# Mutating a nanobody against a DUF86 domain-containing protein

Target, a DUF86 domain-containing protein: MLSRTAHNALIDIRFNIALIEDFVWGFDFETFERELKTVYATTRALEIISEASRRLPDELKARHPGLLWKQMQSAGNRYRHNDDGVEASLIWRTAHDSLPPLMAVVEAELAAADLEGRQESTDP

Starting nanobody, numbered sequentially rather than by an antibody scheme: DVQLVESGGGLVQPGGSLRLSCAASESYYIDFPMAWYRQGPGEQRELVAVIKVLGGTEYADSVKGRFTISRDNAKNMVYLLMSNLRPEDTAVYYCNRAGKEPWGQGTQVTVSS

Computed backbone of the complex, before any changes:
């Protein structure tokens, strides 16, 4: 059973992935890197995802060894030094390449937690 | 994998209304930004309407004031209410998550004079 902290971290990750899809909607990389407001919003959402991943228990992370957990958790420092189009390329690539596999993990863990809650609430 | 099923299309007279519906097989899917696209005869698929995570909406100029996108998270549904339909609105309509695979089969809307 997931702790309240771990459950909330998964919800935070899911919400911020959804926000990033909003933020990058309608852009290609060239238009994205010129729209500083959007770059900053996407960067902040990625920082929140990184911070939330640190709140996930090691047991959860061990269930999903295909993810680069250490890189994800340390990525916030790299985002905070972004002041050029070079950093925008990192932000763009992270948003498009790294979030889909993370979302799959978040979905799996939340679905498992929801099933456990239903079984507890419906026992005769 | 996620499946998207569009429905509610049909034959309608100019000036008429239709409501399109989109069901996603996974309940979380419609919490993401969702859009309606359409593809007319001999045309490429074009964006029609977007509903964002926080409820903001955007529309193609050709449909502003006539079409309304909405979402019901409790029912896991996205809708497109089409009003004052015109022959140029004739197309196959698709709902989709930001242009990502997979696409549904779409639902045909035909506006005949």
């Amino acid at each position: 059973m997931l702790s309240r902290t771990a459950h909330n971290a998964l919800i935070d990750i899911r919400f911020n992935i959804a926000l990033i899809e909003d933020f990058v909607w309608g852009f290609d990389f060239e238009t994205f890197e010129r729209e500083l407001k959007t770059v900053y919003a996407t960067t902040r959402a990625l920082e929140i995802i990184s911070e939330a991943s640190r709140r996930l228990p090691d047991e959860l992370k061990a269930r999903h060894p295909g993810l680069l957990w250490k890189q994800m958790q340390s990525a916030g420092n790299r985002y905070r030094h972004n002041d050029d189009g070079v950093e925008a390329s990192l932000i763009w690539r992270t948003a498009h390449d790294s979030l889909p596999p993370l979302m799959a993990v978040v979905e799996a863990e939340l679905a498992a937690a929801d099933l456990e809650g239903r079984q507890e609430s419906t026992d005769p | 994998d996620v499946q998207l099923v569009e429905s509610g299309g049909g034959l309608v007279q100019p000036g008429g209304s239709l409501r399109l519906s989109c069901a996603a097989s996974e309940s979380y899917y419609i919490d993401f930004p969702m859009a309606w696209y359409r593809q007319g005869p001999g045309e490429q698929r074009e964006l029609v309407a977007v509903i964002k995570v926080l409820g903001g909406t955007e529309y193609a100029d050709s449909v502003k004031g006539r079409f309304t996108i909405s979402r019901d998270n409790a029912k896991n549904m996205v809708y497109l209410l089409m009003s004052n339909l015109r022959p140029e609105d004739t197309a196959v309509y698709y709902c989709n998550r930001a242009g990502k695979e997979p696409w549904g089969q779409g639902t045909q809307v035909t506006v005949s004079s």

All structures and binding effects here are computed, not measured in a laboratory.

1. Y28L/R97K. Binder Tyr28, in CDR1, lies against target Met103 and hydrogen-bonds to Glu107, while Arg97, in CDR3, forms a salt bridge with target Glu21. The variant is a drop, predicted to bind worse than the starting baseline. It has no reliably modelled pose, so blaming lost polar contacts is only a guess.

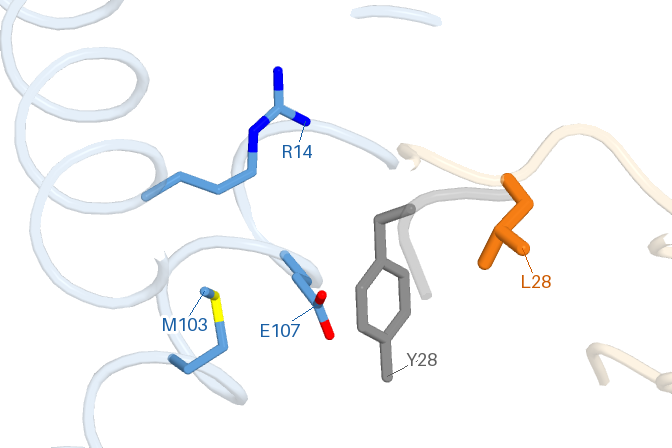
Y28L near target Arg14, Met103 and Glu107, with the old side chain gray, the new one orange and target residues blue. Here and below, any dashes link polar atoms that lie close in one sampled model; the description keeps to bonds found in a majority of the models.

2. Y28R. Binder Tyr28 alone changes, giving up the ring that meets target Met103 and Glu107. Predicted affinity is reduced, and the baseline stays. The binder's placement is again too uncertain for contacts to explain why.

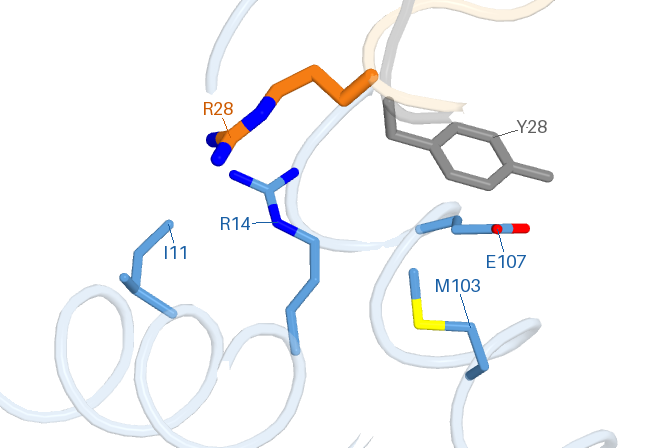
Y28R, overlaid on the earlier pose, with target Ile11, Arg14, Met103 and Glu107.

3. Y28R/P33M. The same arginine comes with a mutation of CDR1 Pro33, which rests on target Glu21 and Asp22. Carrying both, the nanobody is predicted to be a stronger binder and becomes the baseline. Met33 reaches target Asp22 and Trp25, while Arg28 sits near the like-charged target Arg14. Binder Lys100 gains a salt bridge to target Glu21, and binder Phe32 leaves target Glu21 and Met103. Comparison with step 2 credits Met33, perhaps because its flexible side chain covers the tryptophan.

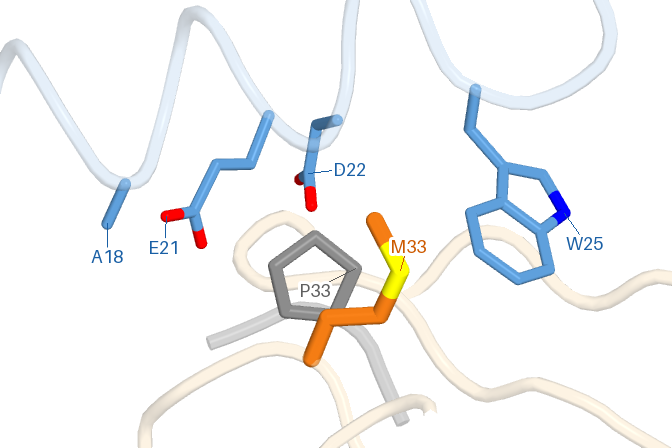
P33M with target Ala18, Glu21, Asp22 and Trp25.

4. V50W. Binder Val50, in CDR2, touches target Trp25. Computed binding strength shrinks, so valine stays. Trp50 still meets that residue, but binder Ala98 no longer does, suggesting that the larger ring crowds its neighbors.

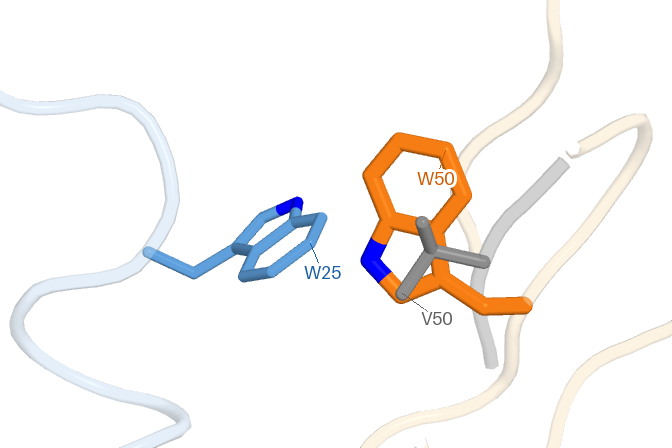
V50W beside target Trp25.

5. F32S. Binder Phe32, in CDR1, now leans on target Arg14 and Ala18. With serine adopted, the target is expected to be held far more tightly, and this becomes the baseline. Ser32 only grazes target Ala18 and Met103, so new contacts do not explain the gain. Removing a bulky ring may let the loop settle better.

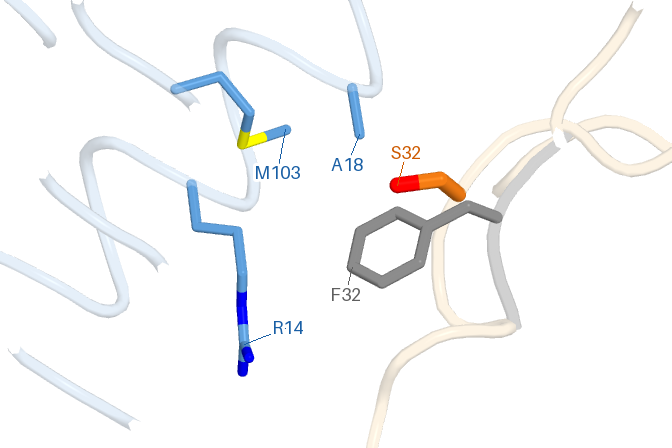
F32S with target Arg14, Ala18 and Met103.

6. R28Q/V50W. Binder Arg28 is close to target Arg14, and binder Val50 contacts target Trp25. When the pair is introduced, the modelled complex is far weaker, and neither mutation is kept. No dependable pose emerges. Trp50 is a suspect after step 4, but glutamine's share is unknown.

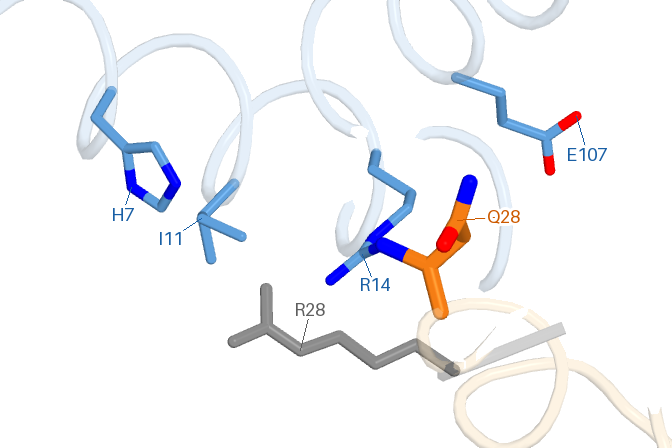
R28Q with target His7, Ile11, Arg14 and Glu107.

7. R28D/V53I. The binder's charge beside target Arg14 is reversed. CDR2 Val53 sits against target Phe15, Ala18, Leu19 and Asp22, with a backbone hydrogen bond to the last. This variant is a drop, predicted to bind far worse. Asp28 hardly reaches target Arg14 and forms no salt bridge, while Ile53 keeps the backbone bond but loses target Phe15. Either mutation could be responsible.

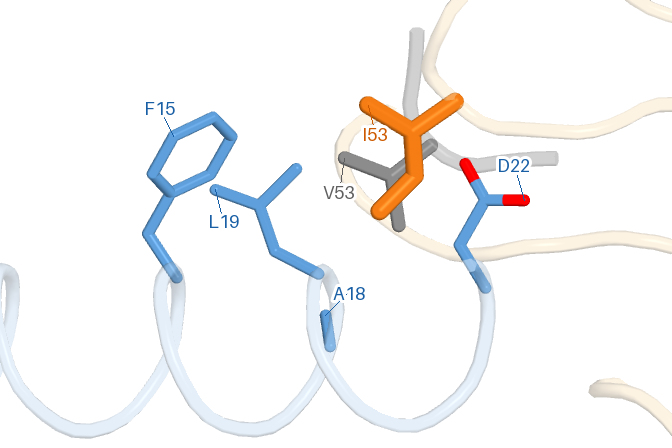
V53I with target Phe15, Ala18, Leu19 and Asp22.

8. R28Y/V53H. Rings replace binder Arg28, beside target Arg14, and binder Val53, on the patch around target Phe15. Predicted affinity improves, and both enter the baseline. Tyr28 contacts target Ile11, Arg14 and Leu110, with a backbone hydrogen bond to Arg14 and another hydrogen bond to Asp114. His53 retains target Phe15, Ala18 and the Asp22 bond. Binder Asp31 gains a salt bridge to target Arg14, and binder Ser32 and Leu54 gain hydrogen bonds to target Glu21 and Asp22, respectively. Relieved repulsion and added packing plausibly help, though neither mutation is isolated.

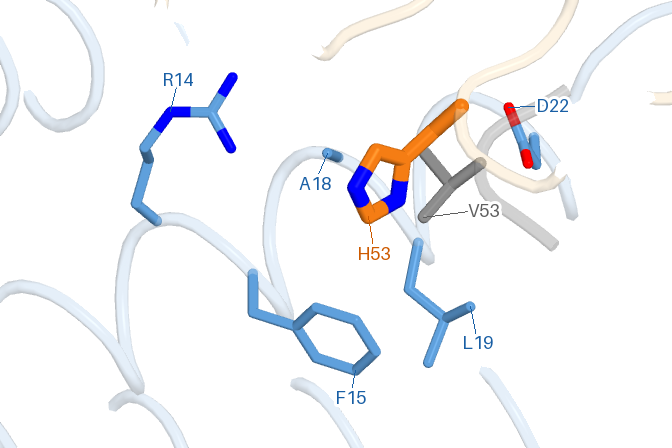
V53H with target Arg14, Phe15, Ala18, Leu19 and Asp22.

9. Y28F/L54A. Binder Tyr28 bonds to target Arg14 and Asp114, while CDR2 Leu54 touches target Leu19 and bonds through its backbone to Asp22. Computed binding strength shrinks sharply, and the baseline stands. Phe28 merely brushes target Arg14, and Ala54 keeps only the backbone bond. The binder also loses its Asp31 salt bridge, Ser32 hydrogen bond and Ala98 packing. Loosening two loops together may explain the large effect.

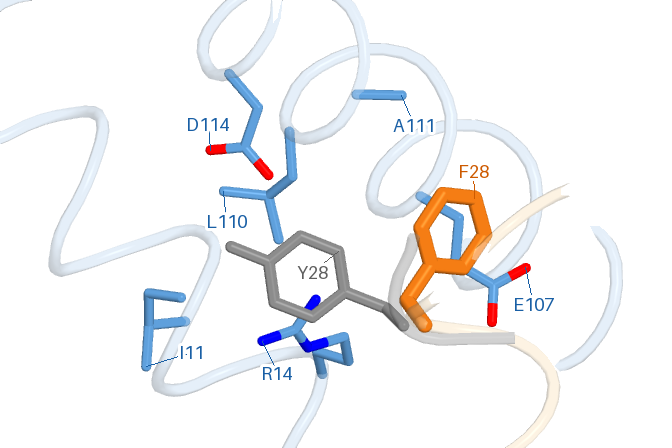
Y28F with target Ile11, Arg14, Glu107, Leu110, Ala111 and Asp114.

10. Y29D/S32T. In CDR1, Tyr29 scarcely meets target Glu107, and Ser32 hydrogen-bonds to target Glu21. Should these be adopted, the target is expected to be held more weakly, so they are left out. Thr32 preserves the bond, and binder Asp29 and Glu26 form salt bridges with target Arg14 and Arg118, respectively. However, binder Asp31 loses its bridge and Tyr28 its bond to target Asp114. The new aspartate may simply compete for an arginine that is already paired.

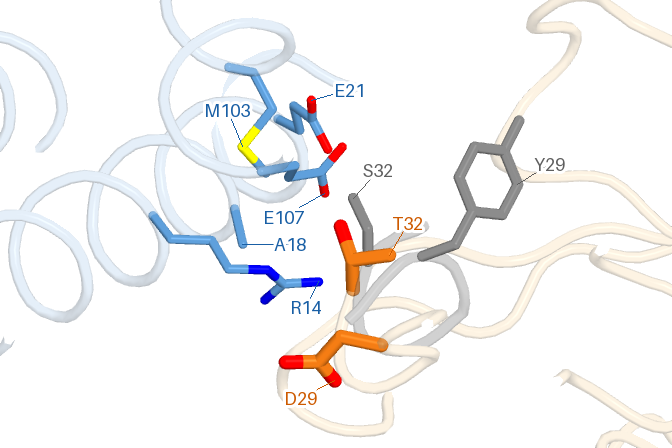
Y29D/S32T with target Arg14, Ala18, Glu21, Met103 and Glu107.

11. S32G. Binder Ser32, bonded to target Glu21, gives up its side chain. With glycine introduced, the modelled complex is far weaker, and serine stays. Gly32 makes no lasting contact, binder Tyr28 loses both hydrogen bonds, and binder Asp31 loses its backbone bond to target Arg14. Glycine's flexibility probably unsettles CDR1 as a whole.

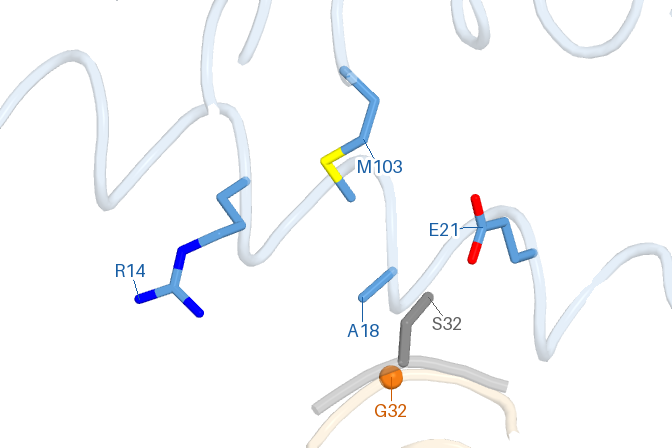
S32G with target Arg14, Ala18, Glu21 and Met103.

12. L54I. Binder Leu54 contacts target Leu19 and Asp22. The prediction is no real gain or loss, so leucine remains. Ile54 reproduces both contacts, which may explain the tie. Binder Gly55 adds a backbone bond to target Asp22, while binder Ser32 loses its bond to target Glu21.

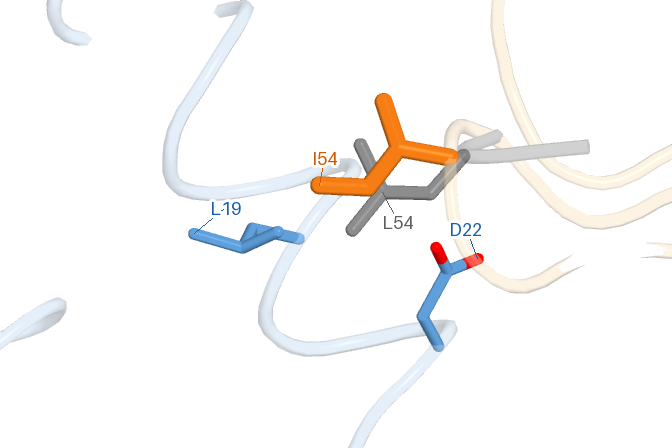
L54I with target Leu19 and Asp22.

13. H53F. Binder His53 rests on target Phe15 and Ala18 and bonds through its backbone to Asp22. Predicted affinity improves, and Phe53 joins the baseline. It keeps those contacts and adds target Leu19, so a nonpolar ring seems to suit this hydrophobic patch. The gain comes despite binder Ser32 losing its bond to target Glu21.

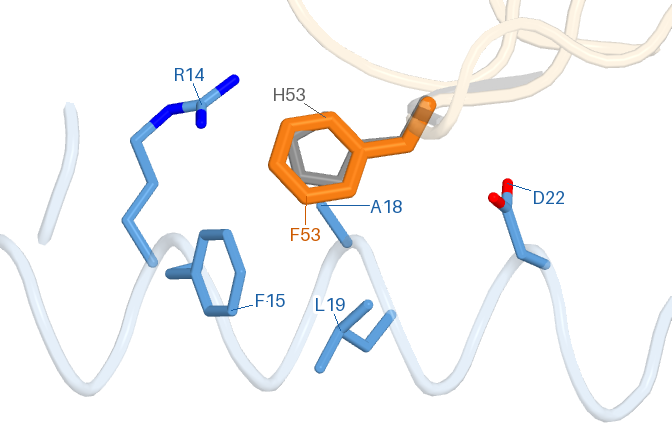
H53F with target Arg14, Phe15, Ala18, Leu19 and Asp22.

14. Y28H. Binder Tyr28 now lies against target Arg14, Glu107 and Leu110 and bonds to Asp114. Carrying histidine, the nanobody is predicted to bind much like the baseline, which keeps tyrosine. His28 makes just a backbone bond to target Arg14, and binder Asp31 loses its salt bridge. The contacts do not explain why these losses cost so little.

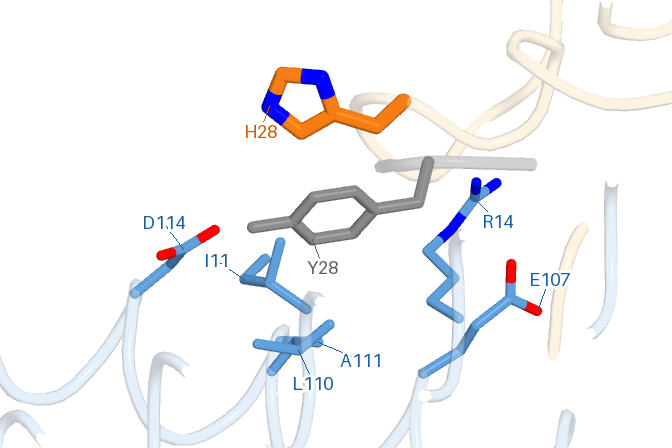
Y28H with target Ile11, Arg14, Glu107, Leu110, Ala111 and Asp114.

15. D31R/F53T. CDR1 Asp31 holds target Arg14 by a salt bridge and a backbone bond, while binder Phe53 covers target Phe15, Ala18 and Leu19. Computed binding strength shrinks greatly, and the pair is discarded. Arg31 puts positive charge beside target Arg14, and Thr53 bonds to target Asp22 but leaves the hydrophobic patch. Binder Tyr28 loses target Leu110, although binder Arg97 trades its proximity to target Arg14 for a bridge to Glu21. Repulsion and lost packing may both contribute.

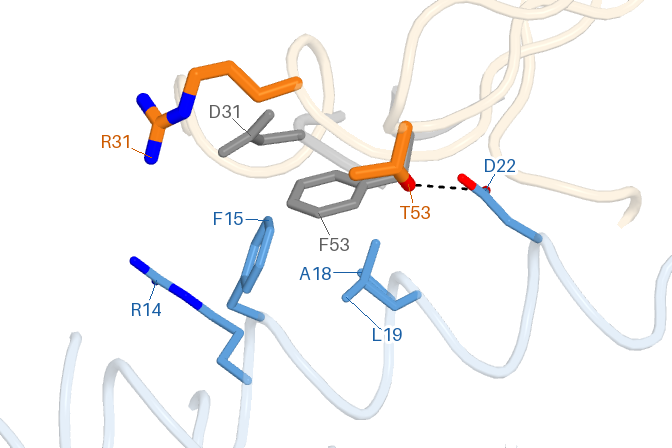
D31R/F53T with target Arg14, Phe15, Ala18, Leu19 and Asp22.

16. V50A/K100H. Binder Val50 touches target Trp25, and CDR3 Lys100 pairs with target Glu21. Should both be adopted, the target is expected to be held more weakly, so the baseline is unchanged. Ala50 still reaches the tryptophan, but His100 finds no stable partner and binder Asp31 loses its salt bridge. The missing charge pairs are a plausible cause, though the smaller alanine may also matter.

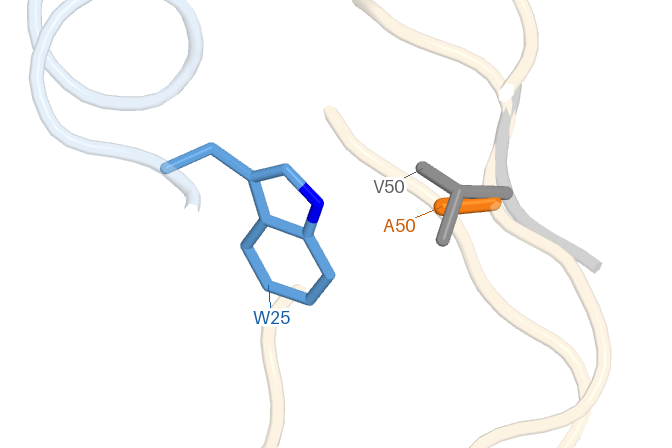
V50A beside target Trp25.

The best design comes from step 13. It differs from the start by F32S/P33M/V53F, has a confidently modelled interface and is predicted to bind far better.

Final sequence: DVQLVESGGGLVQPGGSLRLSCAASESYYIDSMMAWYRQGPGEQRELVAVIKFLGGTEYADSVKGRFTISRDNAKNMVYLLMSNLRPEDTAVYYCNRAGKEPWGQGTQVTVSS

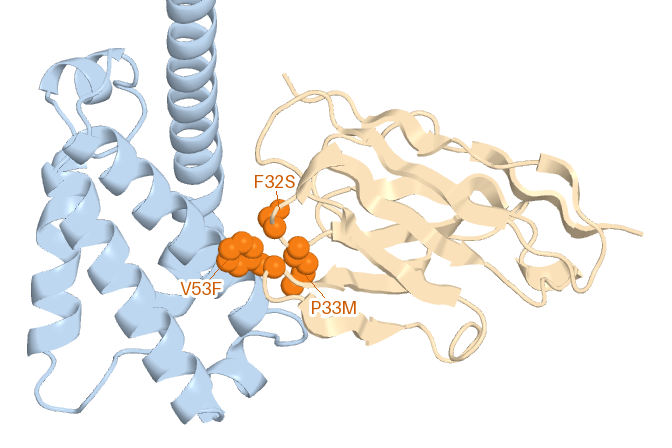
The final complex, with the target pale blue, the binder pale orange and the F32S/P33M/V53F side chains as orange spheres.

The predictions favor a binder that covers two hydrophobic sites. Target Phe15, Ala18 and Leu19 suit a nonpolar ring at binder position 53, with leucine or isoleucine at 54 and both backbones bonded to target Asp22. Target Trp25 suits methionine at binder position 33, supported by binder Leu47, Val50, Lys52 and Ala98.

In CDR1, the predictions favor serine at 32 over both phenylalanine and glycine, even though its hydrogen bond appears dispensable. Position 28 does well with a polar ring, either tyrosine or histidine. The favored design also pairs binder Asp31, Arg97 and Lys100 with target Arg14, Glu107 and Glu21, respectively, though none of these is tested alone.

The predictions argue against tryptophan at binder position 50 and, less directly, against adding positive charge near target Arg14 or trimming the nonpolar side chains at binder positions 53 and 54.